Client: My target is the putative lactococcus phage M3 protein from Fusobacterium: MRKRIDPQELVGKEFENKIGEKFKIVKYLFKEKTNHCFDVEFLETKNIQLGTLNQIRNGTCIDVVQKKKMKRLQRELDLRKRNRLVKQAKNVCHVPNNLKEKNVLAIDLSTTSTGIAYSQKGEIVRWKTIKAEDKDFRKRGAKIIEELVKILKKGKIDFVVLEDVYLGLNSSVLTMLSEVRGMLTYPLVKLNIDILIVPPVLWKHRIEGVPFHREEQKEFMMKKFLEYTGENPDSDDVADAYMMLRACLED

My starting nanobody is: EVQLLESGGGEVQPGGSLRLSCAASGFLISDYSTSWYRQAPGKQREWVSTITRRGTTVYAESVKGRFTISRDNAKNTLYLQMSSLRAEDTAVYYCAKRPRGDFDDLGSGPDLHYWGQGTLVTVKP

The two are predicted to dock like this:
């Protein structure tokens, strides 16, 4: 039920958008089809920008200067957190500098989809996704471990790299992943295979350009996998295993 | 023994075309994924294109639409058709044999990538 209005009558009036930013209409500009367009001035930043009548009425006229500032501040906070986590990880995990001299298997271990990558003389030459299905996570884990043990028993692996569990997981998930890791550690010890457990933040720090957000990290690692191997990965798990191994072989 | 011999490099004007060849011996190119890589002076070697065992082709974003990878299984030869060449395409181009990628044959022999000696492509300023 919109009445015909004189847009000049709105000049000088103050408004507030959905996020609490206050602005005023300072000038009527023009009408585009059915939508009146104004210069609006945000009171906090003094930014003058285009605002349509629909945006003003529905509270979506947002200060683009403030939005850019908030995005910048959020990125700074994310970087500080990452830097703290990297520093902590370096205190407890030391990546050996001799992995290029060894036959190394990197394992992105989970109970449903496990990625592996294998290097020889510092070159990553094999990769695979191992999948298992069962409602019981211990049965799923055991299926994954059986496949891994077949590979380990071929006698061509001197060293295994595992990604450490993230301590921010809920206790049930952390317990589950730790149990499955224990199922793998036993055969590794029996086969006299050396183990590196590397925190995610540490190996990702060794790779240039890794995004801050997890969803973007998956896409990033898959793109890097394609760039390095010339093949599309069949899972994000194999891309992560490959990139983790690559990060550990550097330096 | 595995050997890869690249040829077809040379000097070309911007916008020009070249066709690179890679004669393979010691393995069948139909049994492996094979790739082209390039290395510009002072840069790391970068992937250009792959043709898989099944014949699927994949390209780096920087060459997509300009380069075409192909092979002739009867001649055991890999090709790279390059068109719309630019100064940034100047590099030594290498062909490569990749492992088959399954763990079932781990330990059946050397799993390393095999590389040719390279062929120089120069795109004039």
């Amino acid at each position: 039920m919109r009445k015909r209005i004189d847009p000049q009558e709105l000049v000088g009036k103050e408004f507030e958008n959905k996020i609490g930013e206050k602005f005023k209409i300072v000038k009527y500009l023009f009408k585009e089809k059915t939508n009146h367009c104004f210069d609006v001035e945000f009171l906090e930043t003094k930014n003058i920008q285009l605002g349509t009548l629909n945006q003003i009425r529905n509270g979506t006229c947002i200060d683009v200067v403030q939005k850019k500032k908030m995005k910048r501040l959020q990125r700074e906070l994310d970087l500080r957190k990452r830097n703290r986590l990297v520093k902590q990880a370096k205190n407890v995990c030391h990546v050996p500098n001799n992995l290029k001299e060894k036959n190394v298997l990197a394992i992105d271990l989970s109970t449903t989809s496990t990625g592996i990558a294998y290097s020889q003389k510092g070159e990553i030459v094999r990769w695979k996704t191992i999948k298992a299905e069962d409602k019981d996570f211990r049965k799923r884990g055991a299926k994954i471990i059986e496949e891994l043990v077949k590979i380990l028993k071929k006698g061509k692996i001197d060293f295994v790299v595992l990604e450490d569990v993230y301590l921010g997981l809920n206790s049930s998930v952390l317990t589950m992943l730790s149990e499955v890791r224990g199922m793998l550690t036993y055969p590794l010890v029996k086969l006299n295979i050396d183990i590196l457990i590397v925190p995610p933040v540490l190996w990702k720090h060794r790779i240039e350009g890794v995004p801050f957000h997890r969803e973007e990290q998956k896409e990033f690692m898959m793109k890097k996998f394609l760039e390095y191997t010339g093949e599309n990965p069949d899972s994000d798990d194999v891309a992560d295993a490959y990139m983790m191994l690559r990060a550990c072989l550097e330096d | 023994e595995v050997q890869l011999l690249e040829s077809g490099g040379g000097e070309v004007q911007p916008g020009g075309s070249l066709r690179l060849s890679c004669a393979a011996s010691g393995f069948l190119i139909s049994d492996y994924s094979t790739s082209w890589y390039r290395q510009a002076p002072g840069k790391q070697r970068e992937w250009v294109s792959t043709i898989t065992r099944r014949g699927t082709t994949v390209y780096a974003e920087s060459v997509k639409g300009r380069f075409t990878i192909s092979r002739d299984n009867a001649k055991n030869t890999l090709y790279l058709q390059m068109s719309s060449l630019r100064a940034e395409d100047t590099a030594v181009y290498y062909c490569a044999k990749r492992p088959r990628g399954d763990f079932d044959d781990l330990g059946s022999g050397p799993d390393l990538h095999y590389w040719g000696q390279g062929t120089l492509v120069t795109v004039k300023p």

How does it sit?

Consultant: Every structure and binding effect here is a computational prediction, not a measurement. Numbering runs sequentially along each chain, without an antibody scheme.

The binder's CDR3 lies against the target's strands, with Phe103 nestled among target Leu105, Ile116, Tyr118, Arg126, Trp127, Lys128 and Ile151. Binder Ser33, Tyr37, Trp47, Thr50, Val58 and Arg98 meet a second patch, a helix end and loop spanning target Leu226 to Glu231.

Client: In CDR3, Leu106 touches target Tyr118, Lys154 and Lys156, Leu112 touches target Gln120, Lys121 and Glu123, and His113 grazes target residues 123 to 125. Do L106M, L112Y and H113S compromise recognition?

Consultant: No, predicted recognition improves, and this variant becomes the reference for further mutations. Met106 trades target Lys156 for Arg126 and Ile157, while Tyr112 keeps target Gln120 and Lys121. Ser113 hydrogen-bonds to target Glu123 through backbone and side chain, which may help, though the three mutations share the credit.

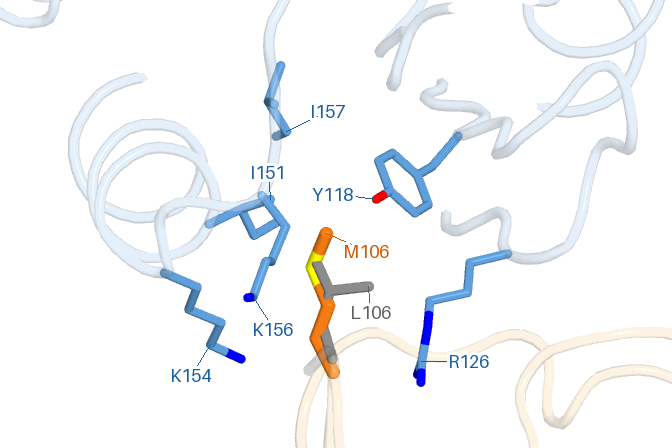
L106M near target Tyr118, Arg126 and Lys154, with the old side chain gray, the new one orange and target residues blue. In every panel, a dashed line is a polar contact in that particular model; a bond that most other predictions lack is treated as absent in the text.

Client: Ser33 in CDR1 hydrogen-bonds to target Glu231, and Arg98 in CDR3 now only brushes target Tyr228 and Thr229. What's the verdict on S33N with R98L?

Consultant: Favorable: much stronger predicted binding, so both join the reference. Asn33 keeps the bond, and Leu98 makes only light contact. Binder Gly101 gains backbone bonds with target Val125 and Trp127, so removing a long, charged side chain may let CDR3 settle against the strand.

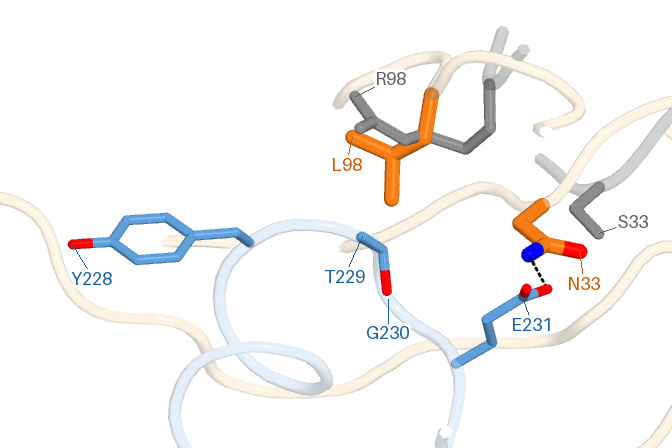
R98L and S33N beside target Tyr228 to Glu231.

Client: Thr34 in CDR1 has no steady contact, while the backbone of Asp105 in CDR3 bonds to target Arg126. Could T34M with D105N weaken the interaction?

Consultant: Yes, the pair is predicted to weaken it, so the reference stays. Asn105 adds a bond to target Arg126, but binder Asn33 and Thr50 lose theirs to the second patch. The larger Met34 may shift its neighbors.

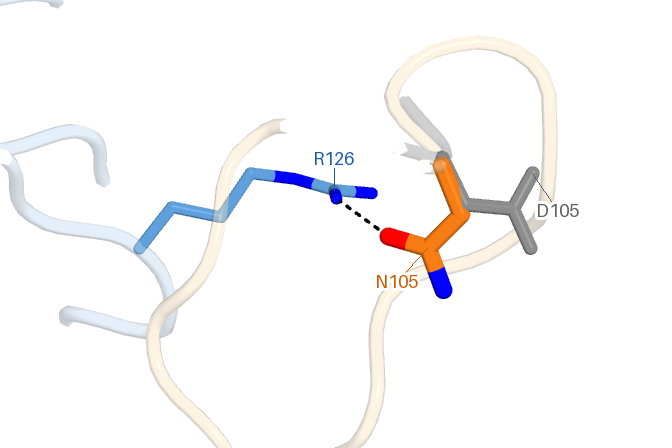
D105N beside target Arg126.

Client: Thr50 in CDR2 rests on target Gly230 and bonds to its backbone, while Pro110 in CDR3 has no lasting contact. Is binding better with T50N and P110M?

Consultant: No, it is modelled as worse. Asn50 keeps the contact without the bond, Met110 stays unengaged, and binder Trp47 leaves target Leu226. Threonine's compact shape may fit better here.

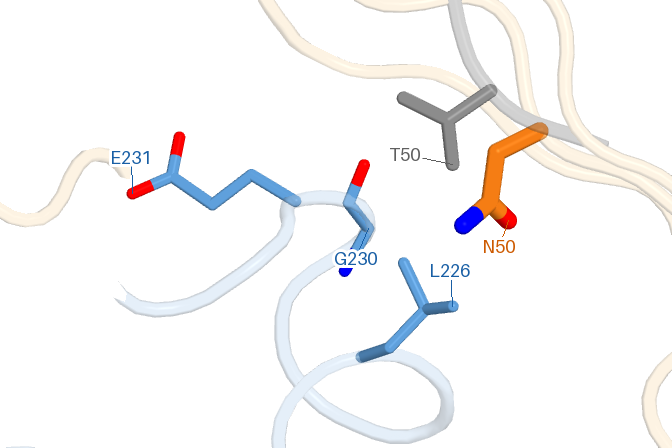
T50N near target Leu226, Gly230 and Glu231.

Client: In CDR3, Asp102 bonds through its backbone to target Arg126, and Met106 lies against target Tyr118, Arg126 and Lys154. Would D102W with M106Q disrupt binding?

Consultant: Yes, predicted binding is severely disrupted. No reliable arrangement emerges, so contacts cannot explain why. Added bulk beside binder Phe103 or added polarity at 106 might unsettle the loop.

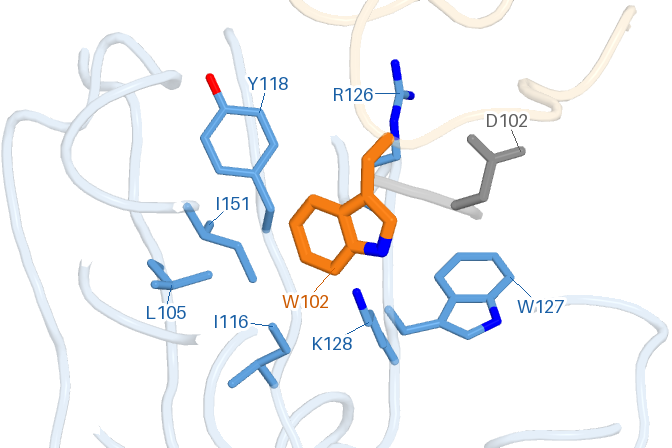
D102W with target Tyr118, Arg126, Trp127 and nearby residues.

Client: In CDR2, Thr56 has no stable contact and Val58 touches target Leu226. Does the variant with T56E and V58A lose affinity?

Consultant: No, it gains predicted affinity and becomes the reference. Glu56 finds no steady partner, Ala58 still touches target Leu226, and binder Thr50 loses its hydrogen bond. These contacts don't explain the gain.

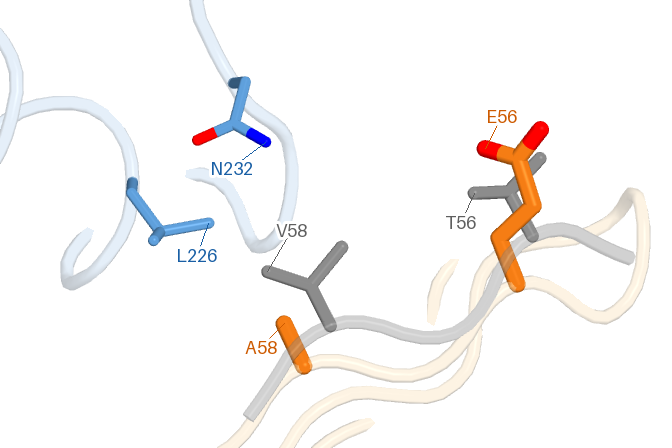
V58A and T56E near target Leu226 and Asn232.

Client: Asn33 bonds to target Glu231, and Ser108 in CDR3 skims target Arg126. Do N33G and S108G compromise recognition?

Consultant: Yes, computed recognition is compromised. Gly33 loses the bond, Gly108 remains peripheral, and binder Trp47 slips off target Leu226, although Glu56 reaches target Asn232. The lost contacts may be poorly compensated, or two glycines may loosen the loops.

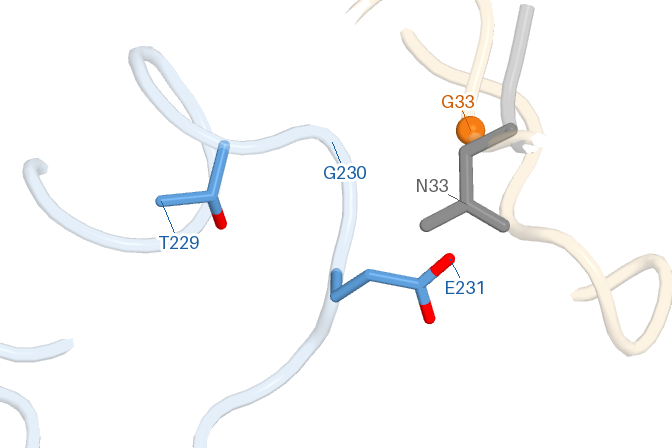
N33G beside target Thr229, Gly230 and Glu231.

Client: The reference still has Asn33 bonded to target Glu231 and Asp102 to target Arg126. What's the verdict on N33L with D102Q?

Consultant: Unfavorable: far weaker predicted binding, with no dependable placement to inspect. Leucine's side chain cannot hydrogen-bond to glutamate, but losing Asp102 could matter too.

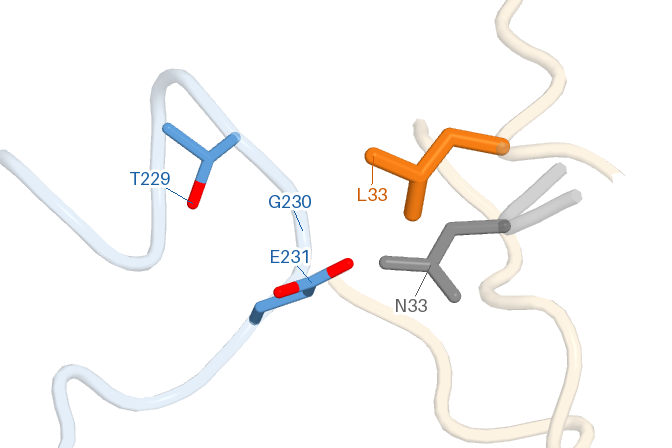
N33L with target Thr229 to Glu231.

Client: Phe103 occupies its largely hydrophobic pocket, and Asp105 now just grazes target Arg126. Could F103E with D105Y weaken the interaction?

Consultant: Yes, it is expected to weaken greatly. Glu103 loses steady contact, and Tyr105 takes over much of the pocket, while binder Asp102 and Met106 lose their hold on target Arg126. The pocket probably rejects the charge, and filling it with tyrosine seems to distort the loop.

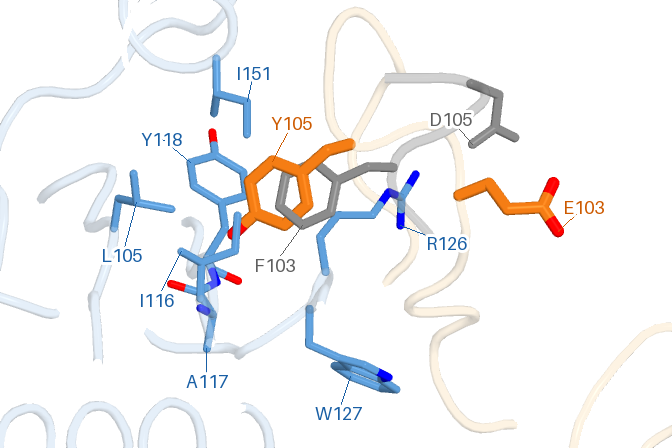
F103E and D105Y near target Ile116, Tyr118 and Trp127, with the old binder laid onto the new pose.

Client: Asp111 in CDR3 brushes target Val125, and Ser113 bonds to target Glu123. Is binding better with D111S and S113E?

Consultant: No, the prediction is far worse. Ser111 makes only glancing contact, while Glu113 puts a negative charge near target Glu123. Repulsion plausibly displaces the loop, as binder Gly101 also loses its bond with target Trp127.

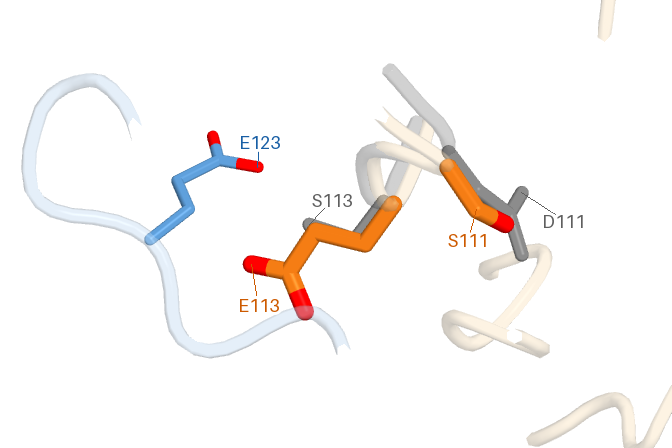
S113E and D111S with target Glu123.

Client: From those same contacts, plus Asp105 grazing target Arg126, would D105N, D111S and S113F disrupt binding?

Consultant: Yes, modelled binding is badly disrupted. Asn105 gains a backbone bond to target Arg126 and Ser111 stays marginal, but Phe113 leans on target Glu123 without hydrogen bonds. Binder Gly101 again lets go of target Trp127. This suggests that bulk at 113 is also a problem.

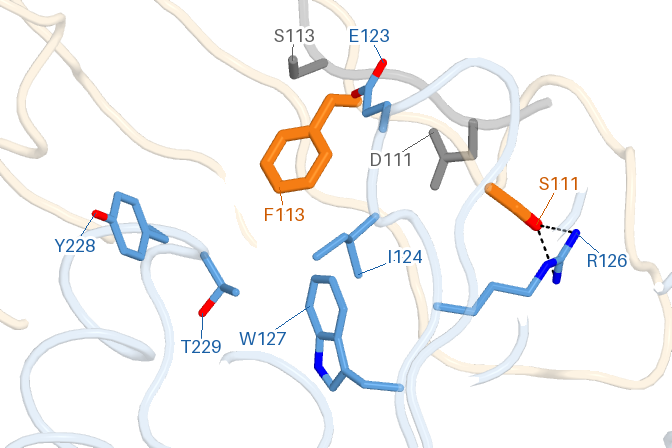
S113F and D111S with target Glu123, Arg126, Trp127 and nearby residues.

Client: Thr50 rests on target Gly230, and Leu98 on target Thr229. Does the variant with T50Q and L98Y lose affinity?

Consultant: Yes, much predicted affinity is lost. Gln50 and Tyr98 add packing and bond to the target backbone at Gly230 and Glu227 respectively, yet binder Trp47 loses target Leu226 and Glu227. The larger side chains may prop the framework away from the helix.

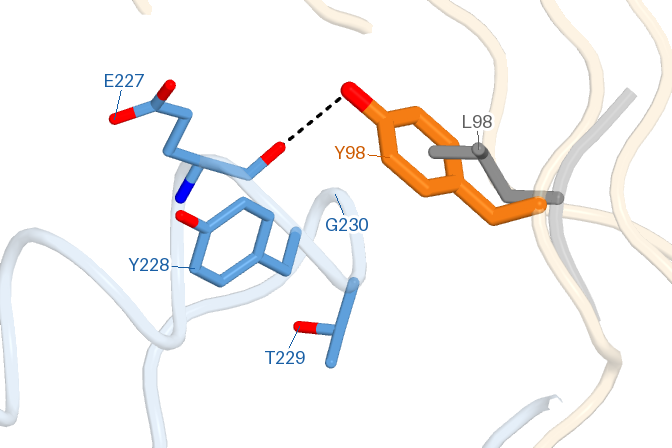
L98Y beside target Glu227 to Gly230.

Client: Asn33 bonds to target Glu231, Gly107 in CDR3 has no steady partner, and Asp111 brushes target Val125. Do N33G, G107D and D111S compromise recognition?

Consultant: No, predicted recognition is about the same, and the reference stays. Gly33 loses the bond, Asp107 skims target Lys156, and Ser111 disengages. A new salt bridge from binder Arg53 to target Glu231 may compensate. Binder Trp47 loses target Leu226 and Gly101 loses target Trp127 here too, so neither loss alone need be decisive. Tolerance of D111S also points toward position 113 in the earlier setbacks.

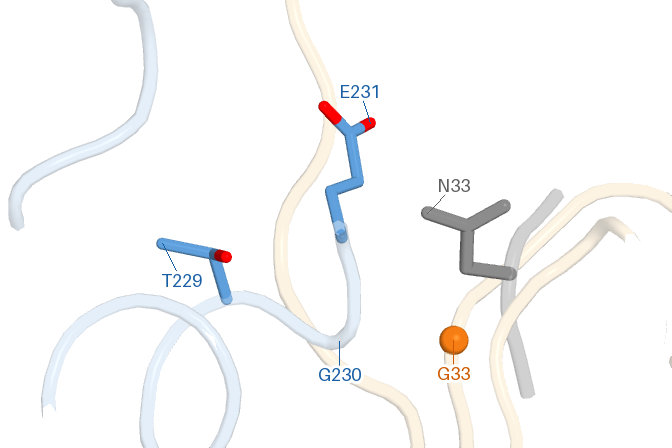
N33G near target Thr229, Gly230 and Glu231.

Client: Thr50 touches target Gly230, and Gly101 in CDR3 pairs with the backbone of target Trp127. What's the verdict on T50L with G101Q?

Consultant: Unfavorable: much weaker computed binding, without a trustworthy pose. A side chain at 101 might obstruct the close backbone approach, or Leu50 might crowd the second patch.

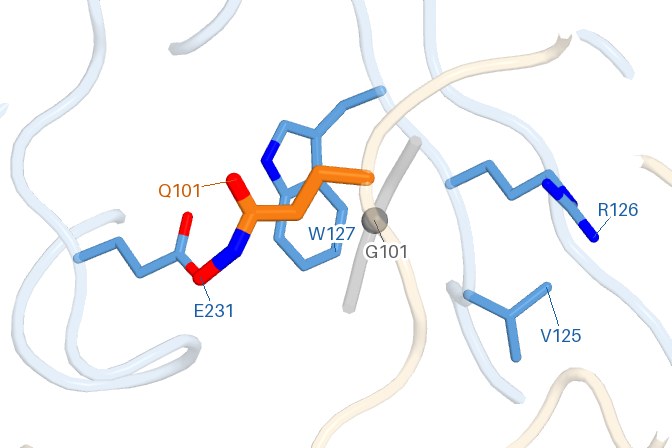
G101Q with target Val125, Arg126, Trp127 and Glu231.

Client: Phe103 fills the pocket around target Tyr118, and Ser113 bonds to target Glu123. Could F103E with S113Y weaken the interaction?

Consultant: Yes, a large weakening is predicted, and the placement is too uncertain to give contacts. Charge at 103 and bulk at 113 are both plausible causes.

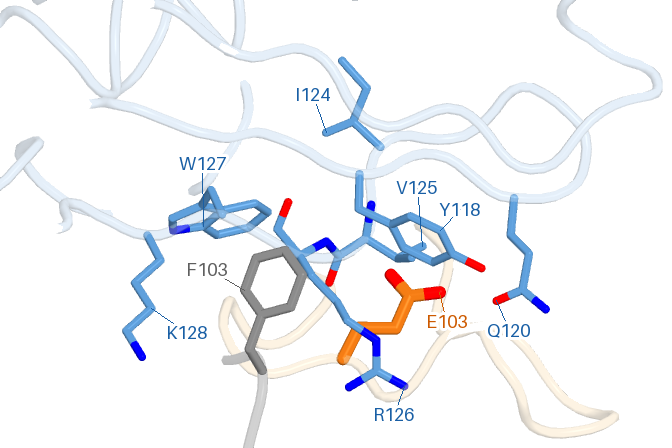
F103E near target Tyr118, Arg126 and Trp127, with the variant laid onto the earlier design's pose.

Client: Which design comes out best?

Consultant: The reference carrying S33N, T56E, V58A, R98L, L106M, L112Y and H113S. It has a confidently modelled interface and is predicted to bind far better than the start.

Its sequence is: EVQLLESGGGEVQPGGSLRLSCAASGFLISDYNTSWYRQAPGKQREWVSTITRRGETAYAESVKGRFTISRDNAKNTLYLQMSSLRAEDTAVYYCAKLPRGDFDDMGSGPDYSYWGQGTLVTVKP

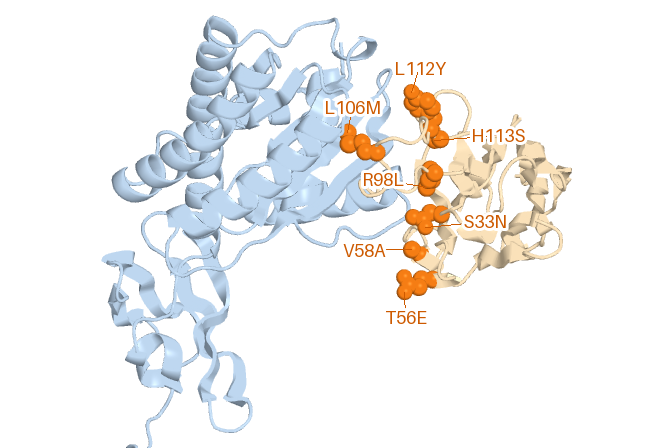
The whole final complex, with the target pale blue, the binder pale orange and side chains that differ from the start as orange spheres.

Client: What does this target want from a binder?

Consultant: Along the strands, the predictions favor aromatic Phe103 in the hydrophobic pocket, nonpolar Met106 against target Tyr118, and Tyr112 over target Gln120 and Lys121. They also favor Gly101 and Asp102 making backbone bonds to target Trp127 and Arg126, and small, polar Ser113 bonding to target Glu123.

At the second patch, they favor a polar partner such as Asn33 for target Glu231, and modestly sized Thr50, Ala58 and Leu98, with Trp47 against the helix.

Because the mutations come in groups, each preference is an inference. The predictions argue against charge at binder position 103, acidic or bulky residues at 113, and larger side chains at 50, 98, 101 and 102, even where they add contacts.